Edits to a helical minibinder against a flavin-nucleotide-binding protein

The surface we are looking at belongs to a flavin-nucleotide-binding protein. It is made mostly of beta strands, with a loop at one edge and a helical tryptophan at another, and a helical minibinder of 66 residues lies across it. Every structure and outcome here comes from computer prediction, and none has been tested at the bench.

Here is the target: MNADPTMVLGVNECWDRLRSTSIGCLAVIVGDGADLHPEIFPVNYAVDHASVVFRSGEGTKVEAIHEHPQVAFEVDGFDPETGTAWSVVVKGTAKPINRTDELLDTISLDVTPWQGGRKNRFVRIHTGEITGLSFPVAEPAEWDTPLSGKLRAPRE

And here is the starting binder: MSFEKELEKEFKKVRKRIKNPDLAKAYDELRERFKESLKNARSPEEAWRVFKIFRLLIIVFSLAAS

A model of the two together, with the target as the first chain:
């Protein structure tokens, strides 16, 4: 049984879904020349006035954003009230936050680094487009938990 | 069945817009990785994660192609 009415989420519901959790997946192009490749980073984020802010340490993620600032950011989950899975994607331009007043406003957001980065950089995704989909779960067992924001399979 | 076909259609649509040959090579390799990952998925949850990741990567390549 699987069909579908896949529903397009309105813009306000997309932002409400993003406000409901705090871990998402940032997709970025990294490298140059023959080394160009995509990477996905789980990030801890907050919503700020129709934008996404996340905290990052220095390193590959910050360098990738500087070189390839067009990013995609995705959060997904499950809505038990409607029995539906949902996915929201923000497409936009990532820019480090470097003005003192903007940094102070960002500090009031509840954003923590997702891994133990020592130097905190705040990055804002200036939203170009936000879209979202919801679709019924064909079988409740297929959706035992919402995704937690870790998209690479952790092996310990 | 139809998930794979829909994803292939979107993949091809974006591929036509990629002009940078290094980006195109990375994008074409993505298709091979997707097929292998989907083949190795052992549950519906793993398959969904593979689908979701591949779709997100198609999107970021589409943005990079602009």
């Amino acid at each position: 049984m699987n069909a579908d009415p896949t529903m397009v989420l309105g813009v306000n519901e997309c932002w409400d879904r993003l406000r409901s959790t705090s871990i998402g997946c940032l997709a970025v192009i990294v490298g140059d020349g023959a080394d160009l490749h995509p990477e996905i980073f789980p990030v801890n984020y907050a919503v700020d006035h129709a934008s996404v802010v996340f905290r990052s340490g220095e390193g590959t993620k910050v360098e990738a954003i500087h070189e390839h600032p067009q990013v995609a950011f995705e959060v997904d989950g499950f809505d038990p009230e409607t029995g539906t899975a949902w996915s929201v994607v923000v497409k936009g331009t990532a820019k480090p936050i470097n003005r003192t007043d903007e940094l102070l406003d960002t500090i009031s957001l509840d954003v923590t680094p997702w891994q133990g980065g020592r130097k905190n950089r705040f990055v804002r995704i200036h939203t170009g487009e936000i879209t979202g989909l919801s679709f019924p779960v064909a079988e409740p067992a297929e959706w035992d938990t919402p995704l937690s924001g870790k998209l690479r399979a952790p092996r310990e | 069945m139809s998930f794979e076909k829909e994803l292939e259609k979107e993949f091809k649509k974006v591929r036509k817009r990629i002009k940078n040959p290094d980006l195109a090579k990375a994008y074409d390799e993505l298709r091979e990785r997707f097929k292998e990952s989907l083949k190795n998925a052992r549950s519906p949850e793993e398959a969904w994660r593979v689908f979701k990741i591949f779709r997100l990567l198609i999107i970021v390549f589409s943005l990079a192609a602009s």

The binder's third helix runs along the strands, while its second helix reaches the loop at the target's Gly33 and Leu36. We compare each mutant with the best design so far, called the reference, beginning with the starting binder.

Mutant 1. The edit is Leu56Met, in the binder's third helix, where leucine rests against the target's Ala27, Ala72 and Glu74. Predicted binding is greatly weakened relative to the reference. Methionine keeps Ala27 and Glu74 and reaches Cys25 and Ile40, but leaves Ala72, and the binder moves. Both side chains are hydrophobic, so shape is the likely issue: branched leucine may fill this spot better than a longer, flexible chain.

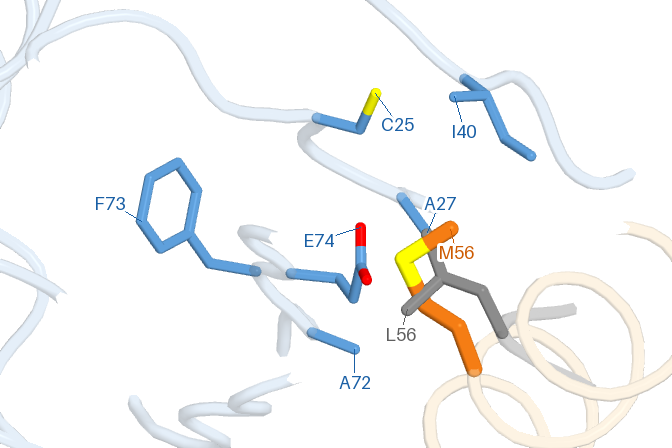
Leu56Met near the target's Cys25, Ala27, Ile40, Ala72 and Glu74, with the old side chain gray, the new one orange and target residues blue. Here and below, any dashes link polar atoms that lie close in one sampled model; the text follows the consensus of the predictions, so the two can differ.

Mutant 2. Further along that helix comes Phe61Val, replacing a ring that leans on the target's Ile29 and Pro38. In the prediction, this edit seems to help binding. Valine keeps only Pro38, but the binder resettles: its Ala26 meets the target's His37, its Leu56 meets Ile40, and its Ala64 meets Ile29. Perhaps the ring holds the surfaces apart and a smaller group lets them close. This mutant becomes the reference.

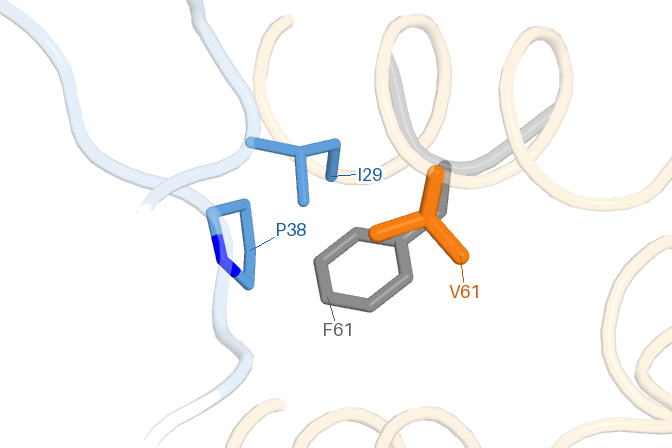
Phe61Val beside the target's Ile29 and Pro38.

Mutant 3. Now we pair Leu56Ala with Val60Met. The binder's Leu56 sits among the target's Cys25, Ala27, Ile40, Ala72 and Glu74, and its Val60 covers Ala27, Val28, Ile29 and Val71. Given these edits, the binder is expected to bind far worse. No reliable placement emerges, so we have no new contacts to read. Alanine may leave a hollow and methionine may crowd the strands, but we cannot divide the blame.

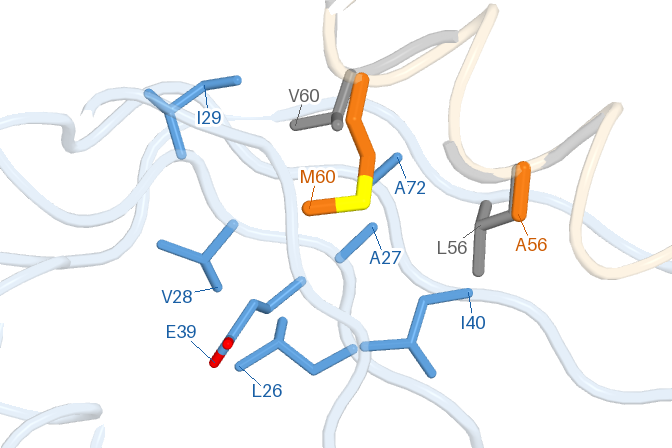
Leu56Ala and Val60Met, with the mutant laid onto the earlier design's pose, near the target's Ala27, Val28, Ile29, Ile40 and Ala72.

Mutant 4. We move to the second helix for Leu23Gln, where leucine only grazes the target's Ile29 and Leu36. Here the edit sharply lowers predicted binding. Glutamine lies against Leu36, but the binder shifts, and its Asp22, Ala26 and Trp48 part from the target's Gly33, His37 and Trp143, respectively. A polar amide probably suits these oily neighbors poorly, and the leucine may help position the helix despite its light touch.

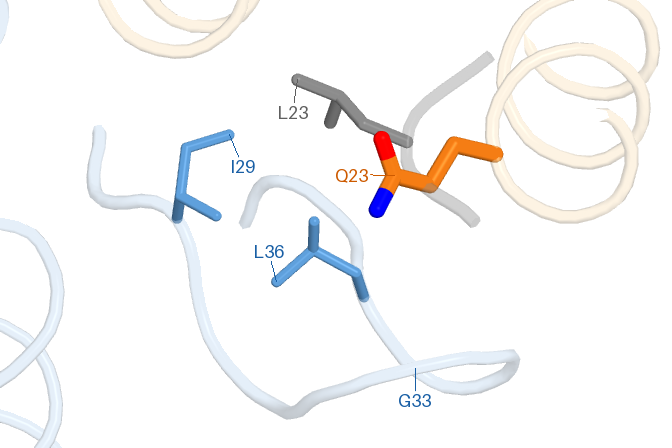
Leu23Gln with the target's Ile29, Gly33 and Leu36.

Mutant 5. One turn along, Ala26Ile replaces the methyl group that meets the target's His37. The modelled interface after this edit is plausibly much less stable. Isoleucine touches Leu36 instead of His37. My inference is that the helix passes too close to the target here to accommodate a bulky, branched side chain.

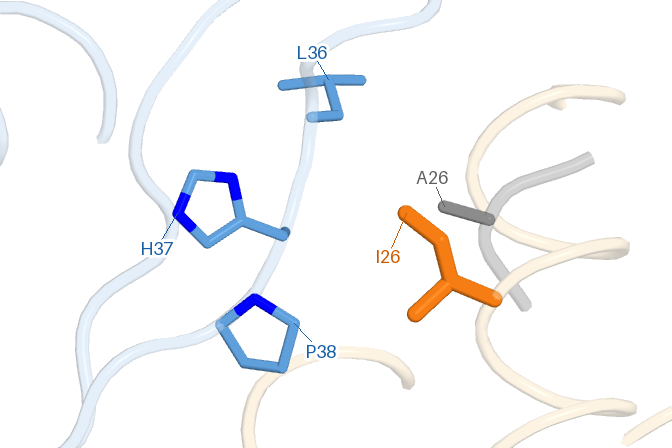
Ala26Ile beside the target's Leu36, His37 and Pro38.

Mutant 6. This one combines Leu23Tyr and Leu57Ala. The binder's Leu23 brushes the target's Ile29 and Leu36, while Leu57, in the third helix, covers Pro38, Glu39 and Ile40. The computed verdict is weakened binding relative to the reference. Tyrosine settles against Ile29 and Leu36 and hydrogen bonds to the target's His68, whereas alanine retains only Pro38. The binder's Val60 gains Ala72, and its Ala26 loses His37. Lost hydrophobic coverage at 57 could outweigh the new bond, although either edit might be responsible.

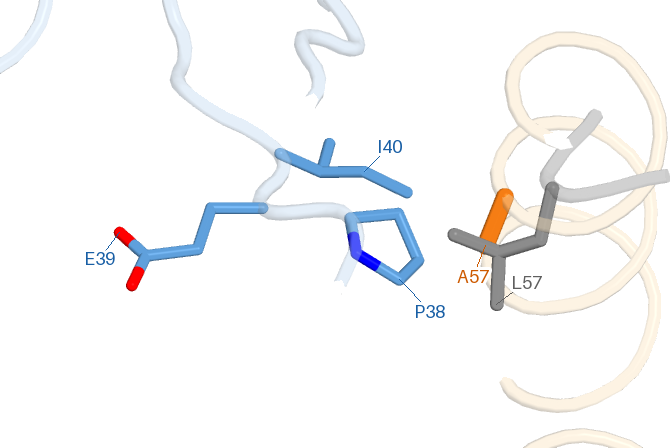
Leu57Ala with the target's Pro38, Glu39 and Ile40.

Mutant 7. Asn20Val changes a binder loop residue that just skims the target's Leu36. This edit seems not to matter for predicted binding. Valine skims Leu36 just as lightly, and the binder's Asp22 gains a hydrogen bond to the backbone of the target's Ala34. Position 20 is probably too peripheral for a hydrophobic group to bury much surface. We keep the reference.

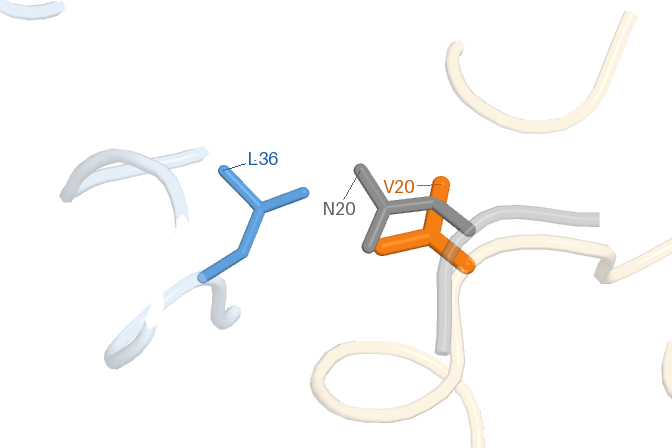
Asn20Val near the target's Leu36.

Mutant 8. Next is Val61Tyr, where the binder's valine touches the target's Pro38. With this edit, the prediction says, the binder will likely bind far worse. Tyrosine still touches Pro38, but the binder is displaced and its Ala26 leaves His37. A new hydrogen bond from its Arg55 to the target's Ser87 does not compensate. As with the original phenylalanine, a ring here appears to obstruct close seating.

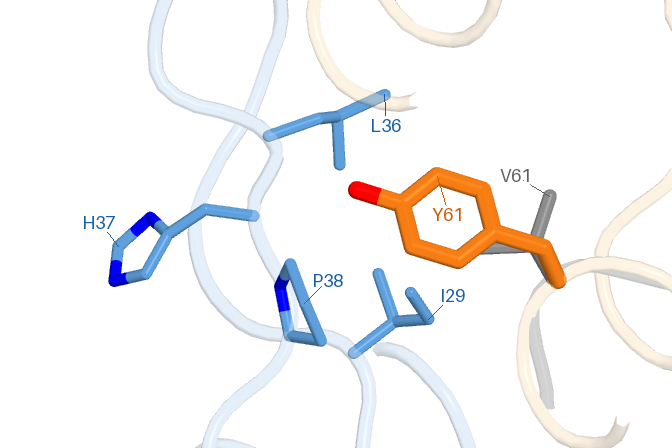
Val61Tyr among the target's Ile29, Leu36, His37 and Pro38.

Mutant 9. We take Leu56Asn and Leu57Phe together. The first leucine contacts the target's Cys25, Ala27, Ile40, Ala72 and Glu74, and the second spans Pro38 to Ile40. Here computed binding drops steeply. Phenylalanine preserves its predecessor's partners, but asparagine holds only Glu74. The binder shifts, its Trp48 trading the target's Trp143 for Asp76 and its Phe3 reaching Ala153. I suspect the polar asparagine on a largely nonpolar patch, though the pairing prevents a firm assignment.

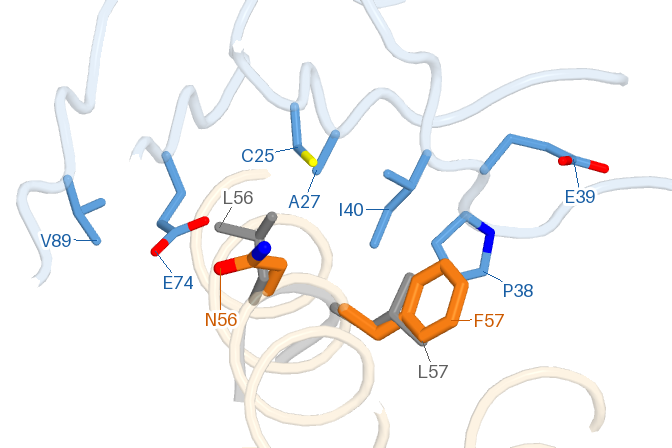
Leu56Asn and Leu57Phe with the target's Cys25, Ala27, Pro38, Glu39, Ile40 and Glu74.

Mutant 10. Pro44Ile lies at the beginning of the third helix, where proline rests on the target's Trp143. The predicted interface is plausibly as stable as before. Isoleucine rests on the same tryptophan, suggesting that either nonpolar side chain serves at this edge. The reference stays.

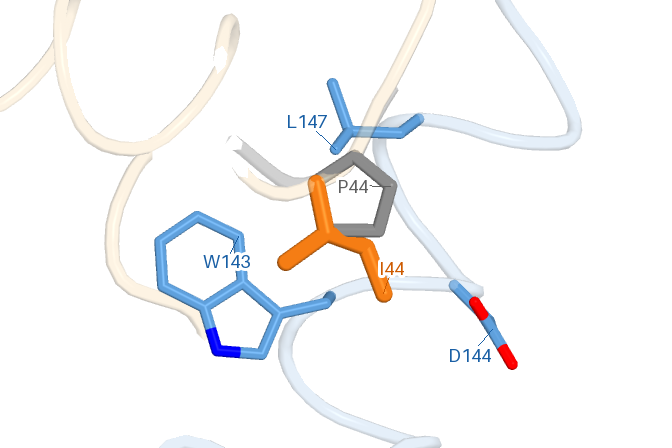
Pro44Ile, with the old binder laid onto the new pose, near the target's Trp143, Asp144 and Leu147.

Mutant 11. Leu23Ala and Glu45Asp shorten two lightly engaged binder residues, the leucine near the target's Ile29 and Leu36 and the glutamate near Trp143. Binding is forecast to be much weaker than in the reference. Neither replacement keeps a consistent contact, the binder moves, and its Asp22 and Ala26 lose the target's Gly33 and His37. Those losses echo Leu23Gln and hint that leucine steadies the second helix, but a contribution from Glu45Asp remains possible.

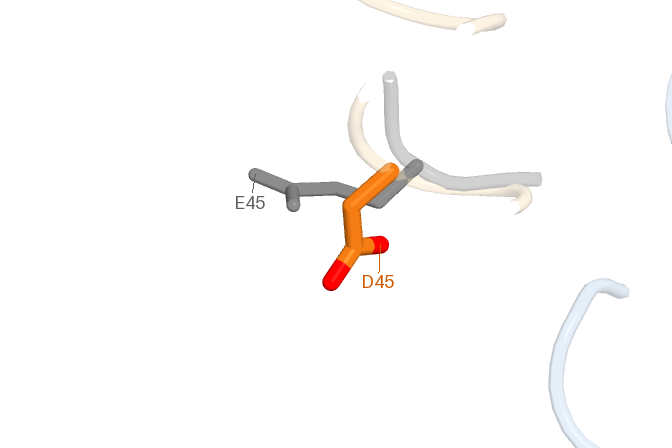
Glu45Asp, with the old binder laid onto the new pose and no target residue close enough to draw.

Mutant 12. Now Asn20Gln accompanies Val61Ile. The binder's asparagine skims the target's Leu36, and its valine touches Pro38. The pair seems to hurt predicted binding badly. Both replacements keep those partners, while the binder's Ala26 loses His37. The contacts hardly explain so large a change. Position 20 tolerates valine, so extra bulk at 61 is my tentative suspect, but glutamine is not cleared.

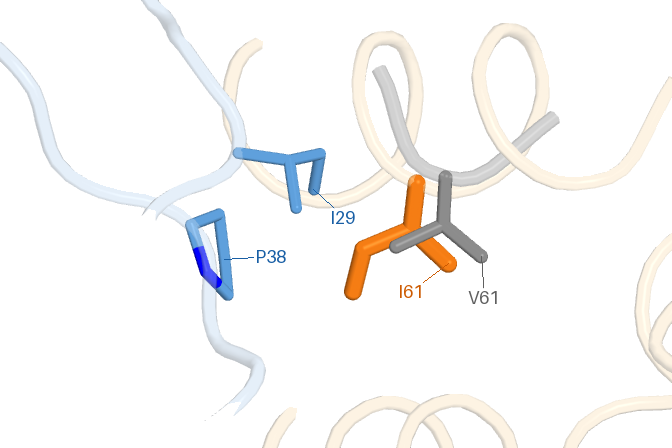
Val61Ile beside the target's Ile29 and Pro38.

Mutant 13. Leu56Tyr puts an aromatic ring where the binder's leucine meets the target's Cys25, Ala27, Ile40, Ala72 and Glu74. If the binder is given this edit, we expect it to bind much more poorly. The prediction cannot place it with any certainty. Tyrosine is probably too large, and taken with methionine, alanine and asparagine, it suggests a site selective for leucine's size, shape and hydrophobicity.

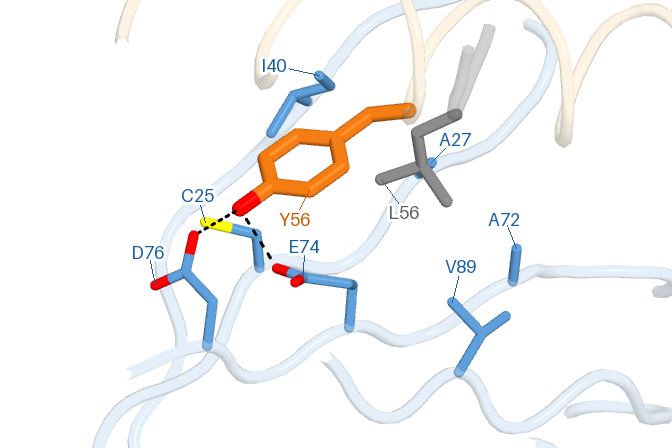
Leu56Tyr among the target's Cys25, Ala27, Ile40, Ala72 and Glu74.

Mutant 14. Toward the end of the third helix we have Ile59Thr and Leu63Ala. The isoleucine lies on the target's Ala72, Val89 and Lys91, and the leucine on Gln70, Val71 and Lys91. Here the edits raise predicted binding. Threonine keeps isoleucine's partners, and alanine gives up only Val71. The binder repositions, bringing its Trp48 onto the target's Ala85 and Trp86. There are apparent costs: its Leu56 leaves Cys25, its Val61 loosens from Pro38, and its Arg17 approaches the similarly charged Lys91. Smaller side chains may let the helix seat better beside the polar Gln70 and Lys91, though neither edit can be credited alone. Both enter the reference.

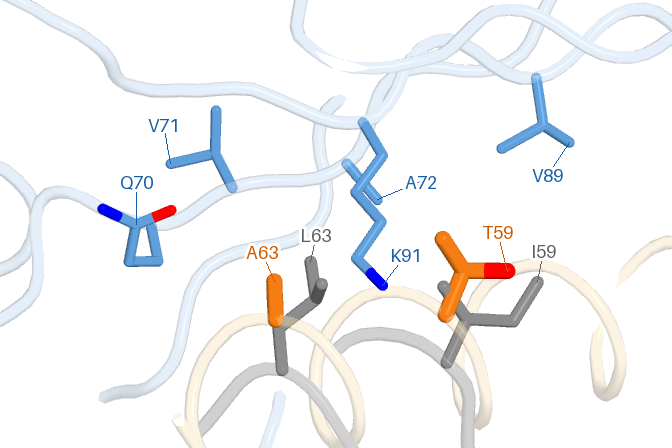
Ile59Thr and Leu63Ala with the target's Gln70, Val71, Ala72, Val89 and Lys91.

Mutant 15. Val61Trp replaces a valine that now only brushes the target's Ile29 and Pro38. The computed interface after this edit is plausibly far less stable. Tryptophan takes up contact with Pro38, while the binder's Leu30 loses that proline and its Ala64 loses Ile29. A large side chain here seems to gain its own contact at its neighbors' expense, consistent with valine faring best at this position.

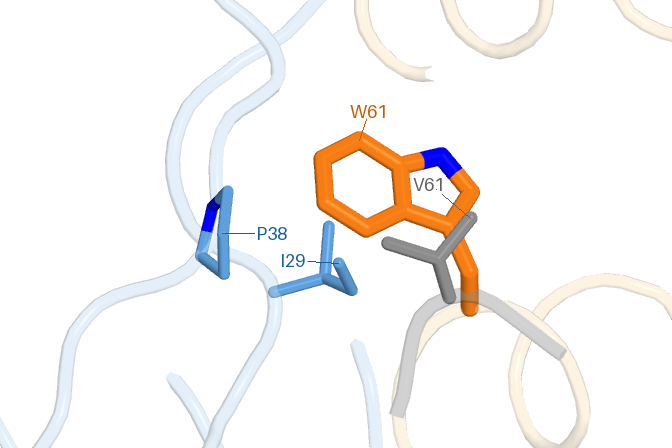
Val61Trp beside the target's Ile29 and Pro38.

Mutant 16. Consider Arg55Val, in the third helix. The arginine hydrogen bonds to the target's Ser87 and Thr131, including the threonine's backbone, and lies along Val89 and Leu133. The prediction is for severely weakened binding relative to the reference. Valine makes no lasting contact, and the binder shifts. Its Phe3 and Leu30 leave the target's Phe135 and Pro38, while its Asp22, Leu56 and Val61 pick up Ala34, Cys25 and Pro38. Arginine offers a long nonpolar stem and a hydrogen-bonding tip, and valine presumably cannot replace either.

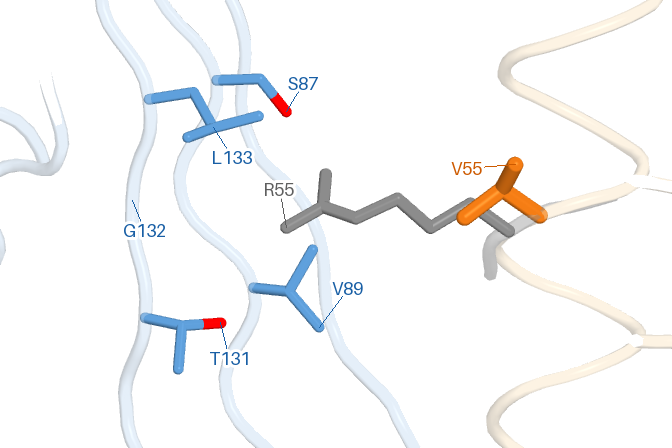
Arg55Val with the target's Ser87, Val89, Thr131 and Leu133.

Mutant 17. Here we have Ser2Asp and Lys52Arg. The serine, in the binder's first helix, has no regular target partner, while the lysine, in the third, touches the target's Ser87 and forms a salt bridge with Asp76. Together they seem to make little difference to modelled binding. Aspartate stays unengaged, and arginine bridges to both Glu74 and Asp76 but leaves Ser87. The binder's Met1 gains the target's Thr6, and its Leu30 loses Pro38. Either positive side chain probably suits this acidic spot. Neither edit is carried forward.

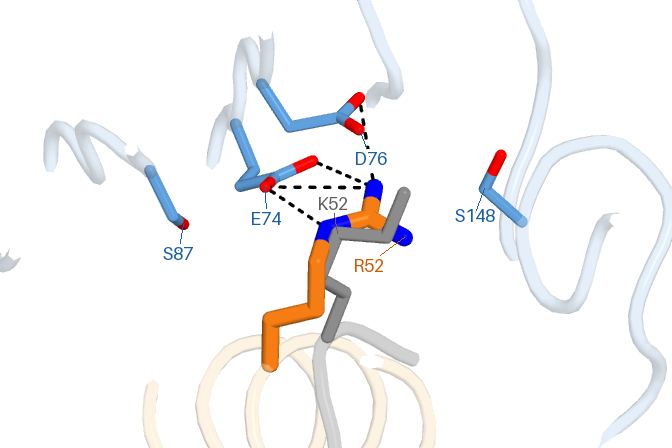
Lys52Arg near the target's Glu74, Asp76 and Ser87.

The best design overall is mutant 14, carrying Phe61Val, Ile59Thr and Leu63Ala. It is predicted to bind far better than the starting binder, and its interface is modelled with confidence.

Its sequence is: MSFEKELEKEFKKVRKRIKNPDLAKAYDELRERFKESLKNARSPEEAWRVFKIFRLLITVVSAAAS

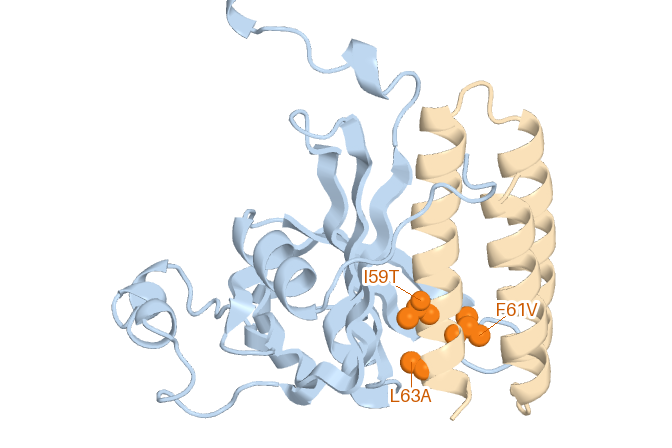
The whole final complex, with the target pale blue, the binder pale orange and side chains that differ from the start shown as orange spheres.

So what does this target want? The predictions favor a helix lying close along the strands, with the binder's Leu56, Leu57 and Val60 covering the nonpolar surface around the target's Ala27, Pro38, Ile40 and Ala72. Leucine at 56 has the firmest support, since 57 and 60 change only in pairs. They favor arginine at binder position 55, bonding to the target's Ser87 and Thr131, and accept lysine or arginine at 52, facing Asp76. The binder's Trp48 covers the patch around the target's Trp86 and Phe135, though no mutant tests it.

Around that core, the predictions favor modest side chains on the binder: valine at 61, threonine at 59 together with alanine at 63, and leucine at 23 and alanine at 26 beside the target's Leu36 and His37. Positions 20 and 44 show some latitude. What the predictions advise against is a ring at 56 or 61, extra bulk at 26, a polar amide at 23, and trading Arg55 for a short hydrophobic residue.